Mutating a nanobody against a Vibrio HPt domain-containing protein

The target, an HPt domain-containing protein from Vibrio (possibly a single domain of it), had this sequence: MQEDLERLRDTKPERAASLQIIHRIKGGLSSIGHFPLEQLIKVEENELKAGNNNVEQTNLNTIKLISHSVESIEDWLNINGVGN

The starting nanobody was: QVQLQESGGGLVQAGGSLRLSCAASAALSGLFIVGWYRQAPGKERAAAAAAFSSGYNYAADSVKGRFTISRDNAKNTVYLQMNSLKPEDTAVYYCAASDPRNYSEFYWGQGTQVTVSS

The predicted pose of the binder on its target:
């Protein structure tokens, strides 16, 4: 997940590339059962699919959503013994 | 279990304002994300705004600048201030919350209808 965030920051804004990364992030959240955050990422994914011209803002929103959730995600993984 | 009760919906003319309230049965400081979701007729329920325990406030692009989410931890209440309302904001608005220790469950309110007439 952090690697995907770095790609969003470092990649020149491009709709198809950003959509692939955001879709992967959403899939990862679904796999670990973090549905509250997945639903927020789904809003950003839908904005890109609708042809929204604010690709840069969508990347920023996704980065902020994940970065404000890092501790929560780590706590969940530790409780369930995943990734440690 | 967290119980959520919405209030403040109603009928309003375009350009008007409403303030939605969501009263929670548990301390808001113990909840990770508390947010407002809306479902227009024939559409999927989608997030409109969310308040993170970190203090970060998220708003979907469609409502950014018009809707402001806030918390009152002393009252265990989350507010959604909706300004410059448009007919496309017409929907049932649901309050939802997640516990940081149980992400497989959202706690949902029963919903409050907001209708914006032109």
């Amino acid at each position: 997940m952090q690697e995907d965030l770095e790609r969003l920051r470092d990649t020149k804004p491009e709709r198809a590339a950003s959509l692939q990364i955001i879709h992967r992030i959403k899939g990862g959240l679904s796999s670990i059962g973090h549905f509250p955050l997945e639903q927020l990422i789904k809003v950003e994914e839908n904005e890109l699919k609708a042809g929204n011209n604010n690709v840069e803002q969508t990347n920023l929103n996704t980065i902020k959503l994940i970065s404000h959730s890092v501790e929560s995600i780590e706590d969940w993984l530790n409780i369930n013994g995943v990734g440690n | 279990q967290v119980q959520l009760q919405e209030s403040g919906g109603g009928l309003v003319q375009a350009g008007g304002s409403l303030r939605l309230s969501c009263a929670a049965s548990a301390a808001l400081s113990g909840l990770f994300i508390v947010g407002w979701y809306r479902q227009a007729p024939g559409k999927e329920r989608a997030a409109a705004a969310a308040a993170f325990s970190s203090g970060y406030n998220y708003a979907a692009d469609s409502v950014k600048g018009r809707f402001t989410i806030s918390r009152d931890n002393a009252k265990n209440t989350v507010y959604l201030q909706m300004n410059s309302l448009k007919p496309e904001d017409t929907a049932v608005y649901y309050c939802a919350a997640s516990d940081p220790r149980n992400y497989s469950e959202f706690y949902w309110g029963q919903g409050t209808q907001v209708t914006v007439s032109s």

The site was mostly helical. It ran from a loop at target Gly33 and His34 through Pro36, Leu40 and Glu44, and took in a second helical stretch bearing Leu65, His68, Ser72 and Trp76. Residues are numbered sequentially along each chain, not by an antibody scheme. All structures and binding changes here were computed, and none was measured. Each variant was made from the best design so far, called the parent, and compared with it.

The predicted consequence of F52N + Y58H + S104I for complex formation was a loss. In the parent, CDR2 Phe52 lay against target Leu40, Leu65 and His68, Tyr58 touched both leucines and hydrogen-bonded to target Glu44, and CDR3 Ser104 met target Phe35. The variant could not be placed reliably. Smaller, polar side chains may have covered the leucines poorly, but no mutation was isolated.

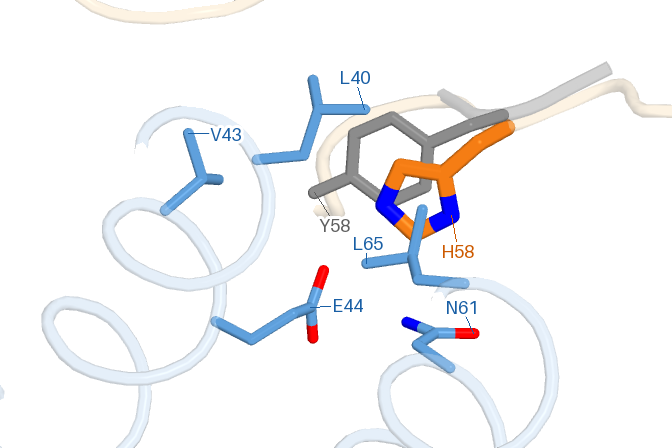
Y58H laid onto the parent's pose near target Leu40, Glu44 and Leu65, with the old side chain gray, the new one orange and target residues blue. Here and below, any dashes link polar atoms that lie close in one sampled model; a bond that most other predictions lack is treated as absent in the text.

Against the parent, S54D was predicted to win on binding, and it was carried forward. Like the serine, CDR2 Asp54 hydrogen-bonded to target His68, but it also touched target Glu71 and bonded through its backbone to target Ser72. A carboxylate may be the better partner for that histidine. Elsewhere, an unfavorable pairing of binder Asp61 with target Glu44 disappeared, as did a hydrogen bond from binder Lys64 to target Asn61.

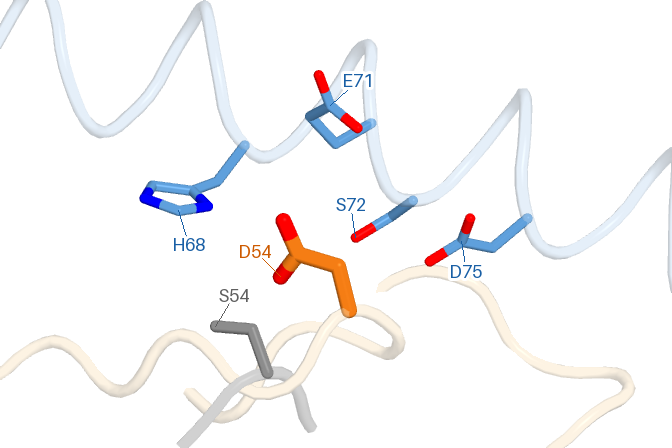
S54D with target His68, Glu71 and Ser72.

Judged against the parent, F32Y + F52Y + R101V conferred diminished predicted binding. CDR1 Phe32 had rested on target His34, Ser69, Ser72 and Ile73, Phe52 on the leucines and His68, and CDR3 Arg101 on target Trp76. No trustworthy pose emerged. The added hydroxyls may have been hard to accommodate where the rings were enclosed.

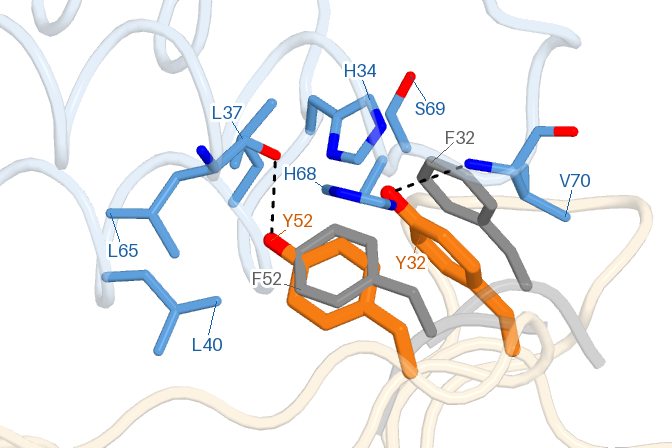
F32Y and F52Y with target His34, Leu40, Leu65, His68 and Ser69.

Benchmarked against the parent, the S98K + S104N variant ranked far lower for predicted binding. In CDR3, Ser98 had sat against target Pro36, while Ser104 only grazed target Gly33. With no dependable pose, the cause was uncertain, though a long, positive lysine may not have suited the space beside Pro36.

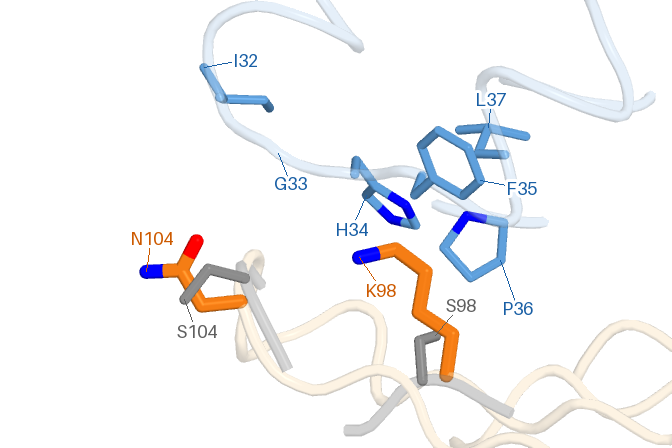
S98K and S104N laid onto the parent's pose near target Gly33, His34 and Pro36.

For F32N + S104V + F106N, the computed effect on complex formation was a gain, and all three were kept. Binder Asn32 gave up the phenylalanine's broad contact and hydrogen-bonded to target Ser72. CDR3 Asn106 preserved the contacts with target Phe35 and Pro36 and added a bond to the Gly33 backbone, while Val104 only brushed target Ile32 and Gly33. Amides may have suited these partly polar spots better than rings, though the credit could not be divided.

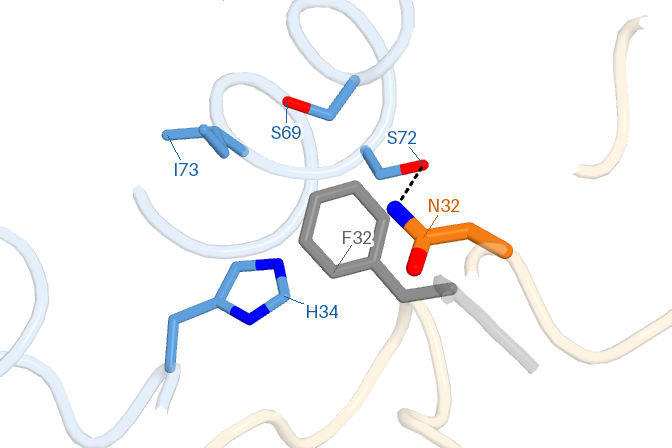
F32N with target His34, Ser69, Ser72 and Ile73.

Against the parent, Y58L + S98P was expected to lose heavily on binding. The model found no convincing arrangement for the complex. Leucine could not reproduce the hydrogen bond from Tyr58 to target Glu44, and proline at binder position 98, beside target Pro36, may have distorted CDR3. Either could have been responsible.

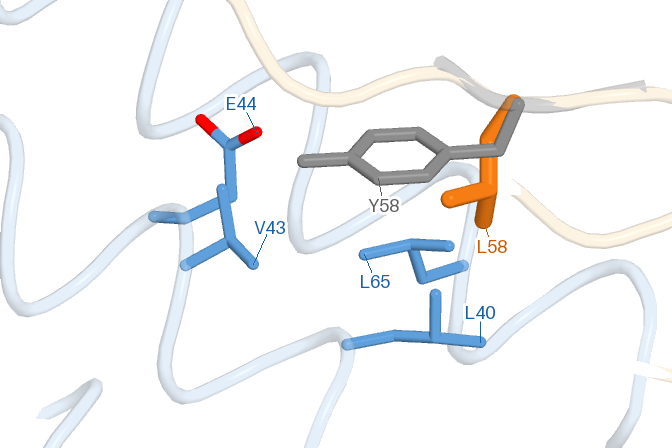
Y58L laid onto the parent's pose near target Leu40, Val43, Glu44 and Leu65.

Judged against the parent, N106K was predicted to weaken binding. The lysine touched target Gln39, abandoning the asparagine's bond to the Gly33 backbone and its contacts with Phe35 and Pro36. Framework Tyr37 also lost its hold on target Pro36, and framework Ala47 came away from target Leu40. A short amide apparently fitted this turn better than a long, charged chain.

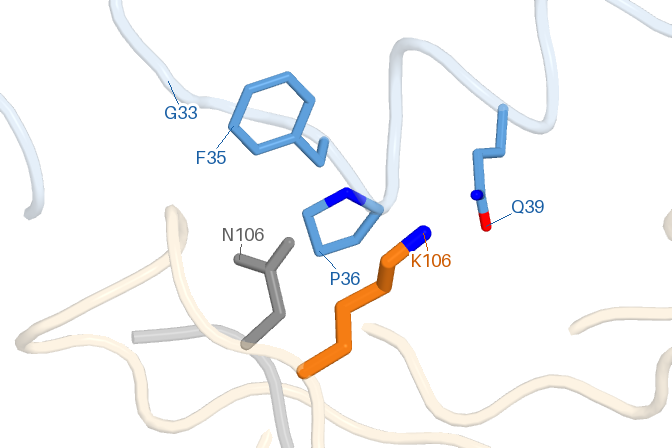
N106K with target Gly33, Phe35, Pro36 and Gln39.

Benchmarked against the parent, F52M + R101V ranked about equally for predicted binding and was not adopted. Met52 made only light contact with target Leu40, Leu65, His68 and Ser69, and Val101, like the arginine, scarcely reached target Trp76. Unless the effects cancelled, position 52 tolerated a flexible nonpolar chain. The tie also cast suspicion on the tyrosines in the earlier variant containing R101V.

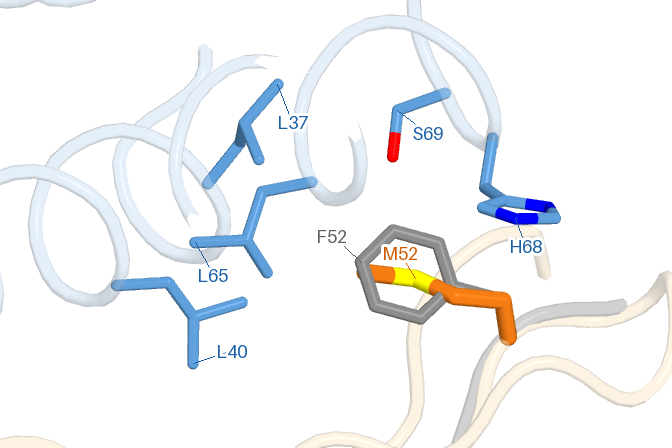
F52M with target Leu40, Leu65, His68 and Ser69.

The modelled consequence of S98D + Y103P for complex formation was a gain, and the pair entered the parent. Asp98 traded the serine's contact with target Pro36 for a hydrogen bond to target His34. Pro103 still met His34 and Trp76, but lost the tyrosine's bonds to the backbone of target Ser72 and Ile73. Meanwhile, binder Asn102 bonded to Trp76, Val104 settled against target Ile32, and Asn32 bonded to the target His68 backbone. Another carboxylate beside a histidine, a reshaped CDR3, or both could explain the result.

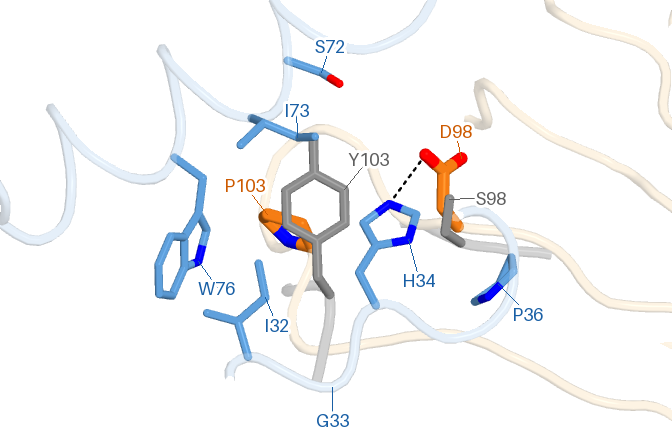
S98D and Y103P with target His34, Pro36, Ser72 and Trp76.

Against the parent, P100I + P103R + N106D was predicted to lose badly on binding. Binder Ile100 reached target Asp75, but Arg103 left His34 and only skimmed target Trp76 and Asn80. Asp106 stayed on target Pro36 without the bond to Gly33, plausibly because a carboxylate cannot donate to a backbone carbonyl. Binder Asn102 and Val104 also lost Trp76, and Val104 lost Ile32, suggesting that much of CDR3 had been unseated.

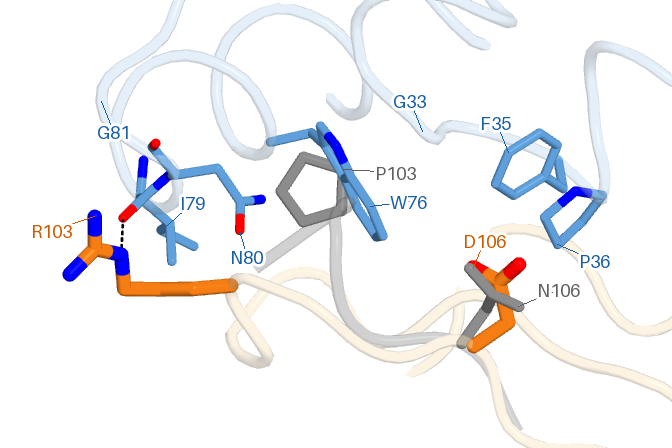
P103R and N106D, with the parent laid onto the variant's pose, near target Gly33, Pro36, Trp76 and Asn80.

Judged against the parent, P100I alone conferred essentially no change in predicted binding, so the parent stood. Pro100 had grazed target Ser72, whereas Ile100 hydrogen-bonded to it through the backbone, to no evident benefit. This pointed to the mutations at 103 and 106 as the likely trouble in the preceding variant.

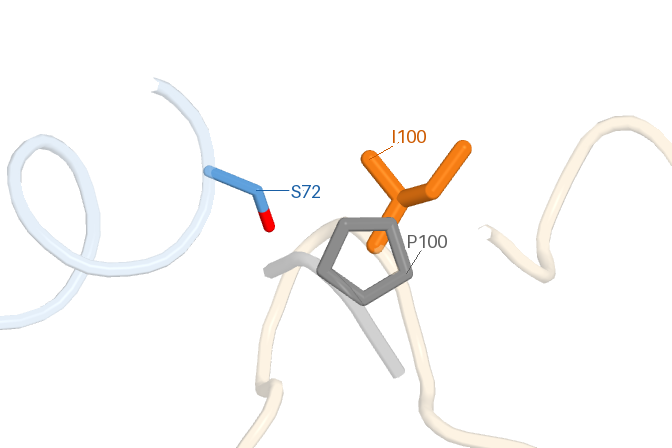
P100I with target Ser72.

Benchmarked against the parent, the F52H + Y58L variant ranked far lower for computed binding. Its pose was too uncertain to yield contacts. Both mutations altered rings covering target Leu40 and Leu65, one becoming more polar and the other losing its means of bonding to target Glu44. Y58L had now appeared in two large predicted losses, though never alone.

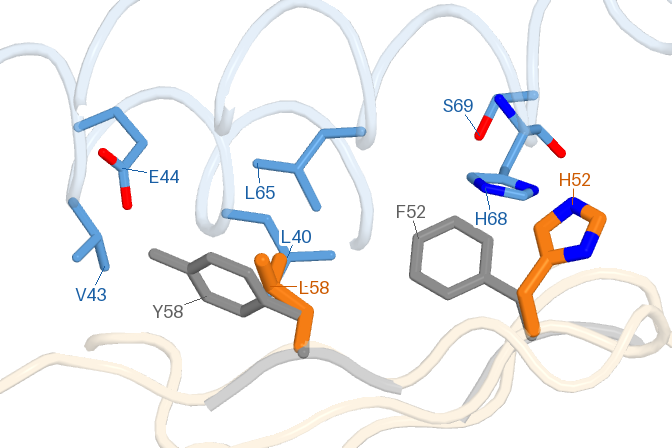
F52H and Y58L laid onto the parent's pose near target Leu40, Glu44, Leu65 and His68.

For I33L + P100I, the predicted effect on complex formation was a gain, and both were carried forward. CDR1 Leu33 retained the isoleucine's contacts with target Leu37 and Leu40 and extended to Pro36, although binder Phe52 slipped off Leu40. Ile100 again made its backbone bond to target Ser72. Since P100I alone had tied, I33L was the probable contributor, perhaps because leucine branches farther from the backbone and filled this nonpolar patch better.

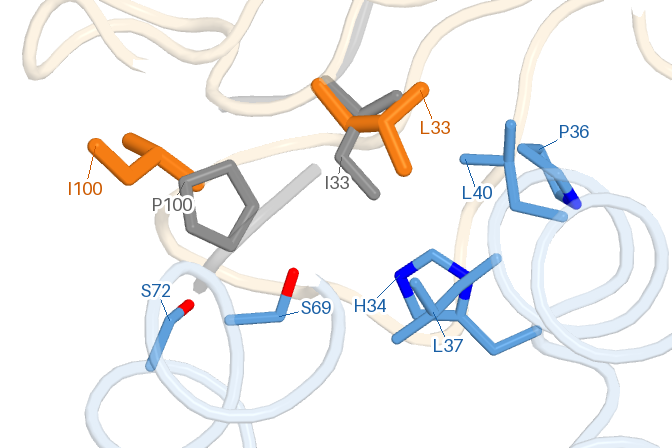
I33L and P100I with target Pro36, Leu37, Leu40 and Ser72.

Against the parent, Y58W + D99R was expected to lose on binding. Trp58 still covered target Leu40 and Leu65, bonded to target Glu44, and newly touched Val43. CDR3 Asp99 had made no lasting contact, and Arg99 just brushed target Ser72. Binder Phe52 even regained Leu40, so the contacts did not explain the result.

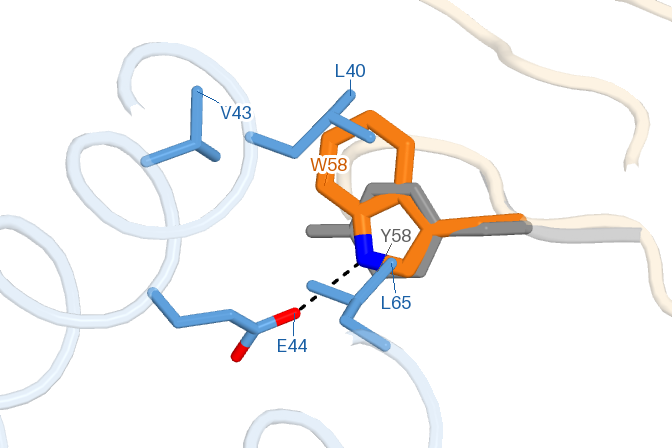
Y58W with target Leu40, Val43, Glu44 and Leu65.

Judged against the parent, G30S + Y58W + D99R conferred weaker predicted binding. CDR1 position 30 made no consistent target contact as either glycine or serine, and Trp58 and Arg99 behaved as before. The serine did not rescue the pair, and the contacts again offered no explanation.

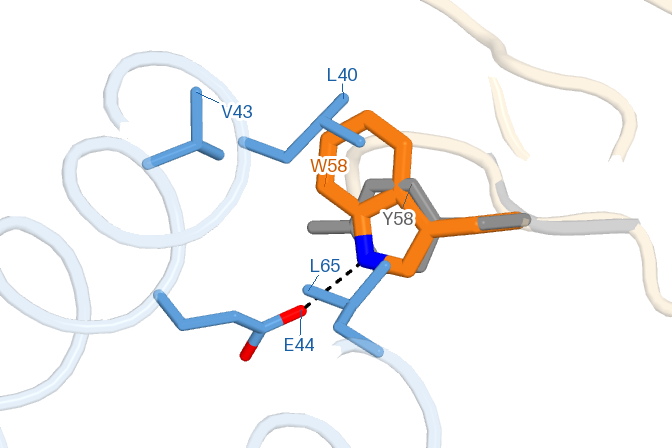
Y58W, from the variant with G30S and D99R, beside target Leu40, Val43, Glu44 and Leu65.

Benchmarked against the parent, the A96L variant ranked lower for predicted binding. At the base of CDR3, alanine and leucine both touched target Pro36. With leucine, however, framework Trp108 lost Pro36 and framework Arg45 lost its hydrogen bond to target Gln39, although Asn106 gained one to the target Phe35 backbone. The extra bulk probably crowded a snug fit around the proline.

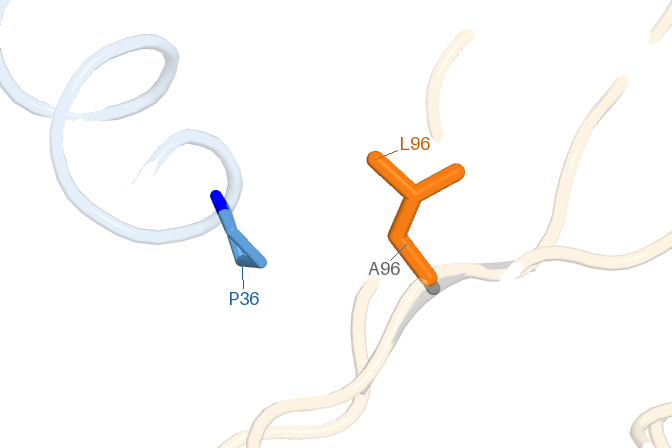
A96L with target Pro36.

The computed consequence of N32G + L33I + Y58W for complex formation was a loss. Binder Gly32 gave up the bond to the target His68 backbone, Ile33 no longer reached target Pro36, and Trp108 came away from Phe35 and Pro36. Trp58 repeated its earlier contacts. The CDR1 mutations offered a plausible cause, but the tryptophan could not be cleared.

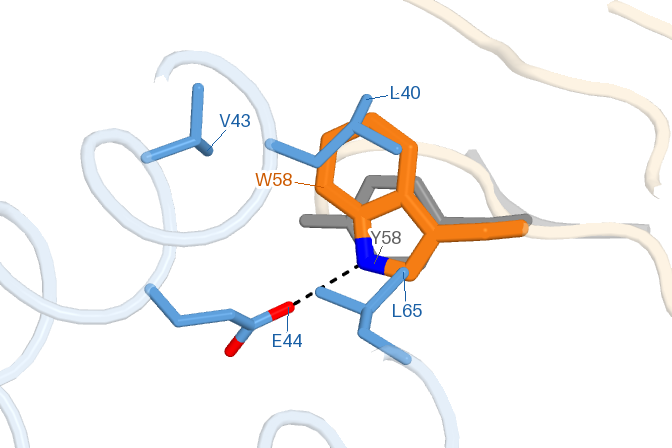
Y58W, from the variant with N32G and L33I, beside target Leu40, Val43, Glu44 and Leu65.

The best design overall carried F32N + I33L + S54D + S98D + P100I + Y103P + S104V + F106N. It ranked far above the start for predicted binding, with moderate confidence in the modelled interface. Its sequence was: QVQLQESGGGLVQAGGSLRLSCAASAALSGLNLVGWYRQAPGKERAAAAAAFSDGYNYAADSVKGRFTISRDNAKNTVYLQMNSLKPEDTAVYYCAADDIRNPVENYWGQGTQVTVSS

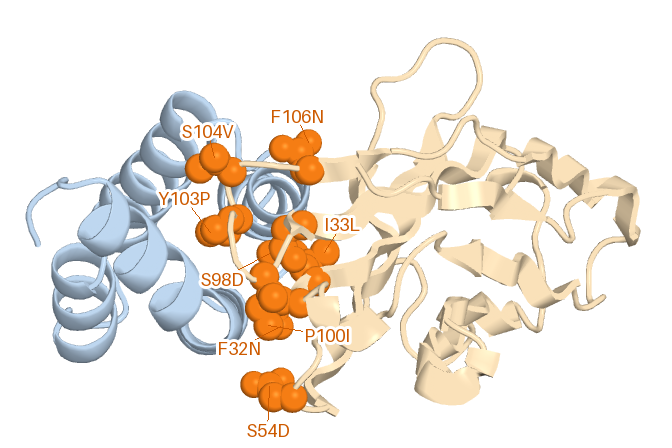
The final complex, with the target pale blue, the binder pale orange and side chains differing from the start as orange spheres.

The predictions favored nonpolar cover over target Pro36, Leu37, Leu40 and Leu65. That meant leucine at binder position 33, a small alanine at 96, phenylalanine or possibly methionine at 52, and tyrosine at 58, where it also bonded to target Glu44. Framework Tyr37 and Trp108 helped enclose Pro36. Around this core, the model preferred short polar side chains, with aspartates at 54 and 98 facing target His68 and His34, and asparagines at 32 and 106 bonding to the target backbone. Binder Asn102, Pro103 and Val104 together covered target Trp76.

The clearest things to avoid, each predicted to weaken binding by itself, were leucine at 96 and lysine at 106. Replacing Tyr58, putting a polar group at 52, lysine or proline at 98, arginine at 99 or 103, and aspartate at 106 were also disfavored, though only ever in combination with other mutations.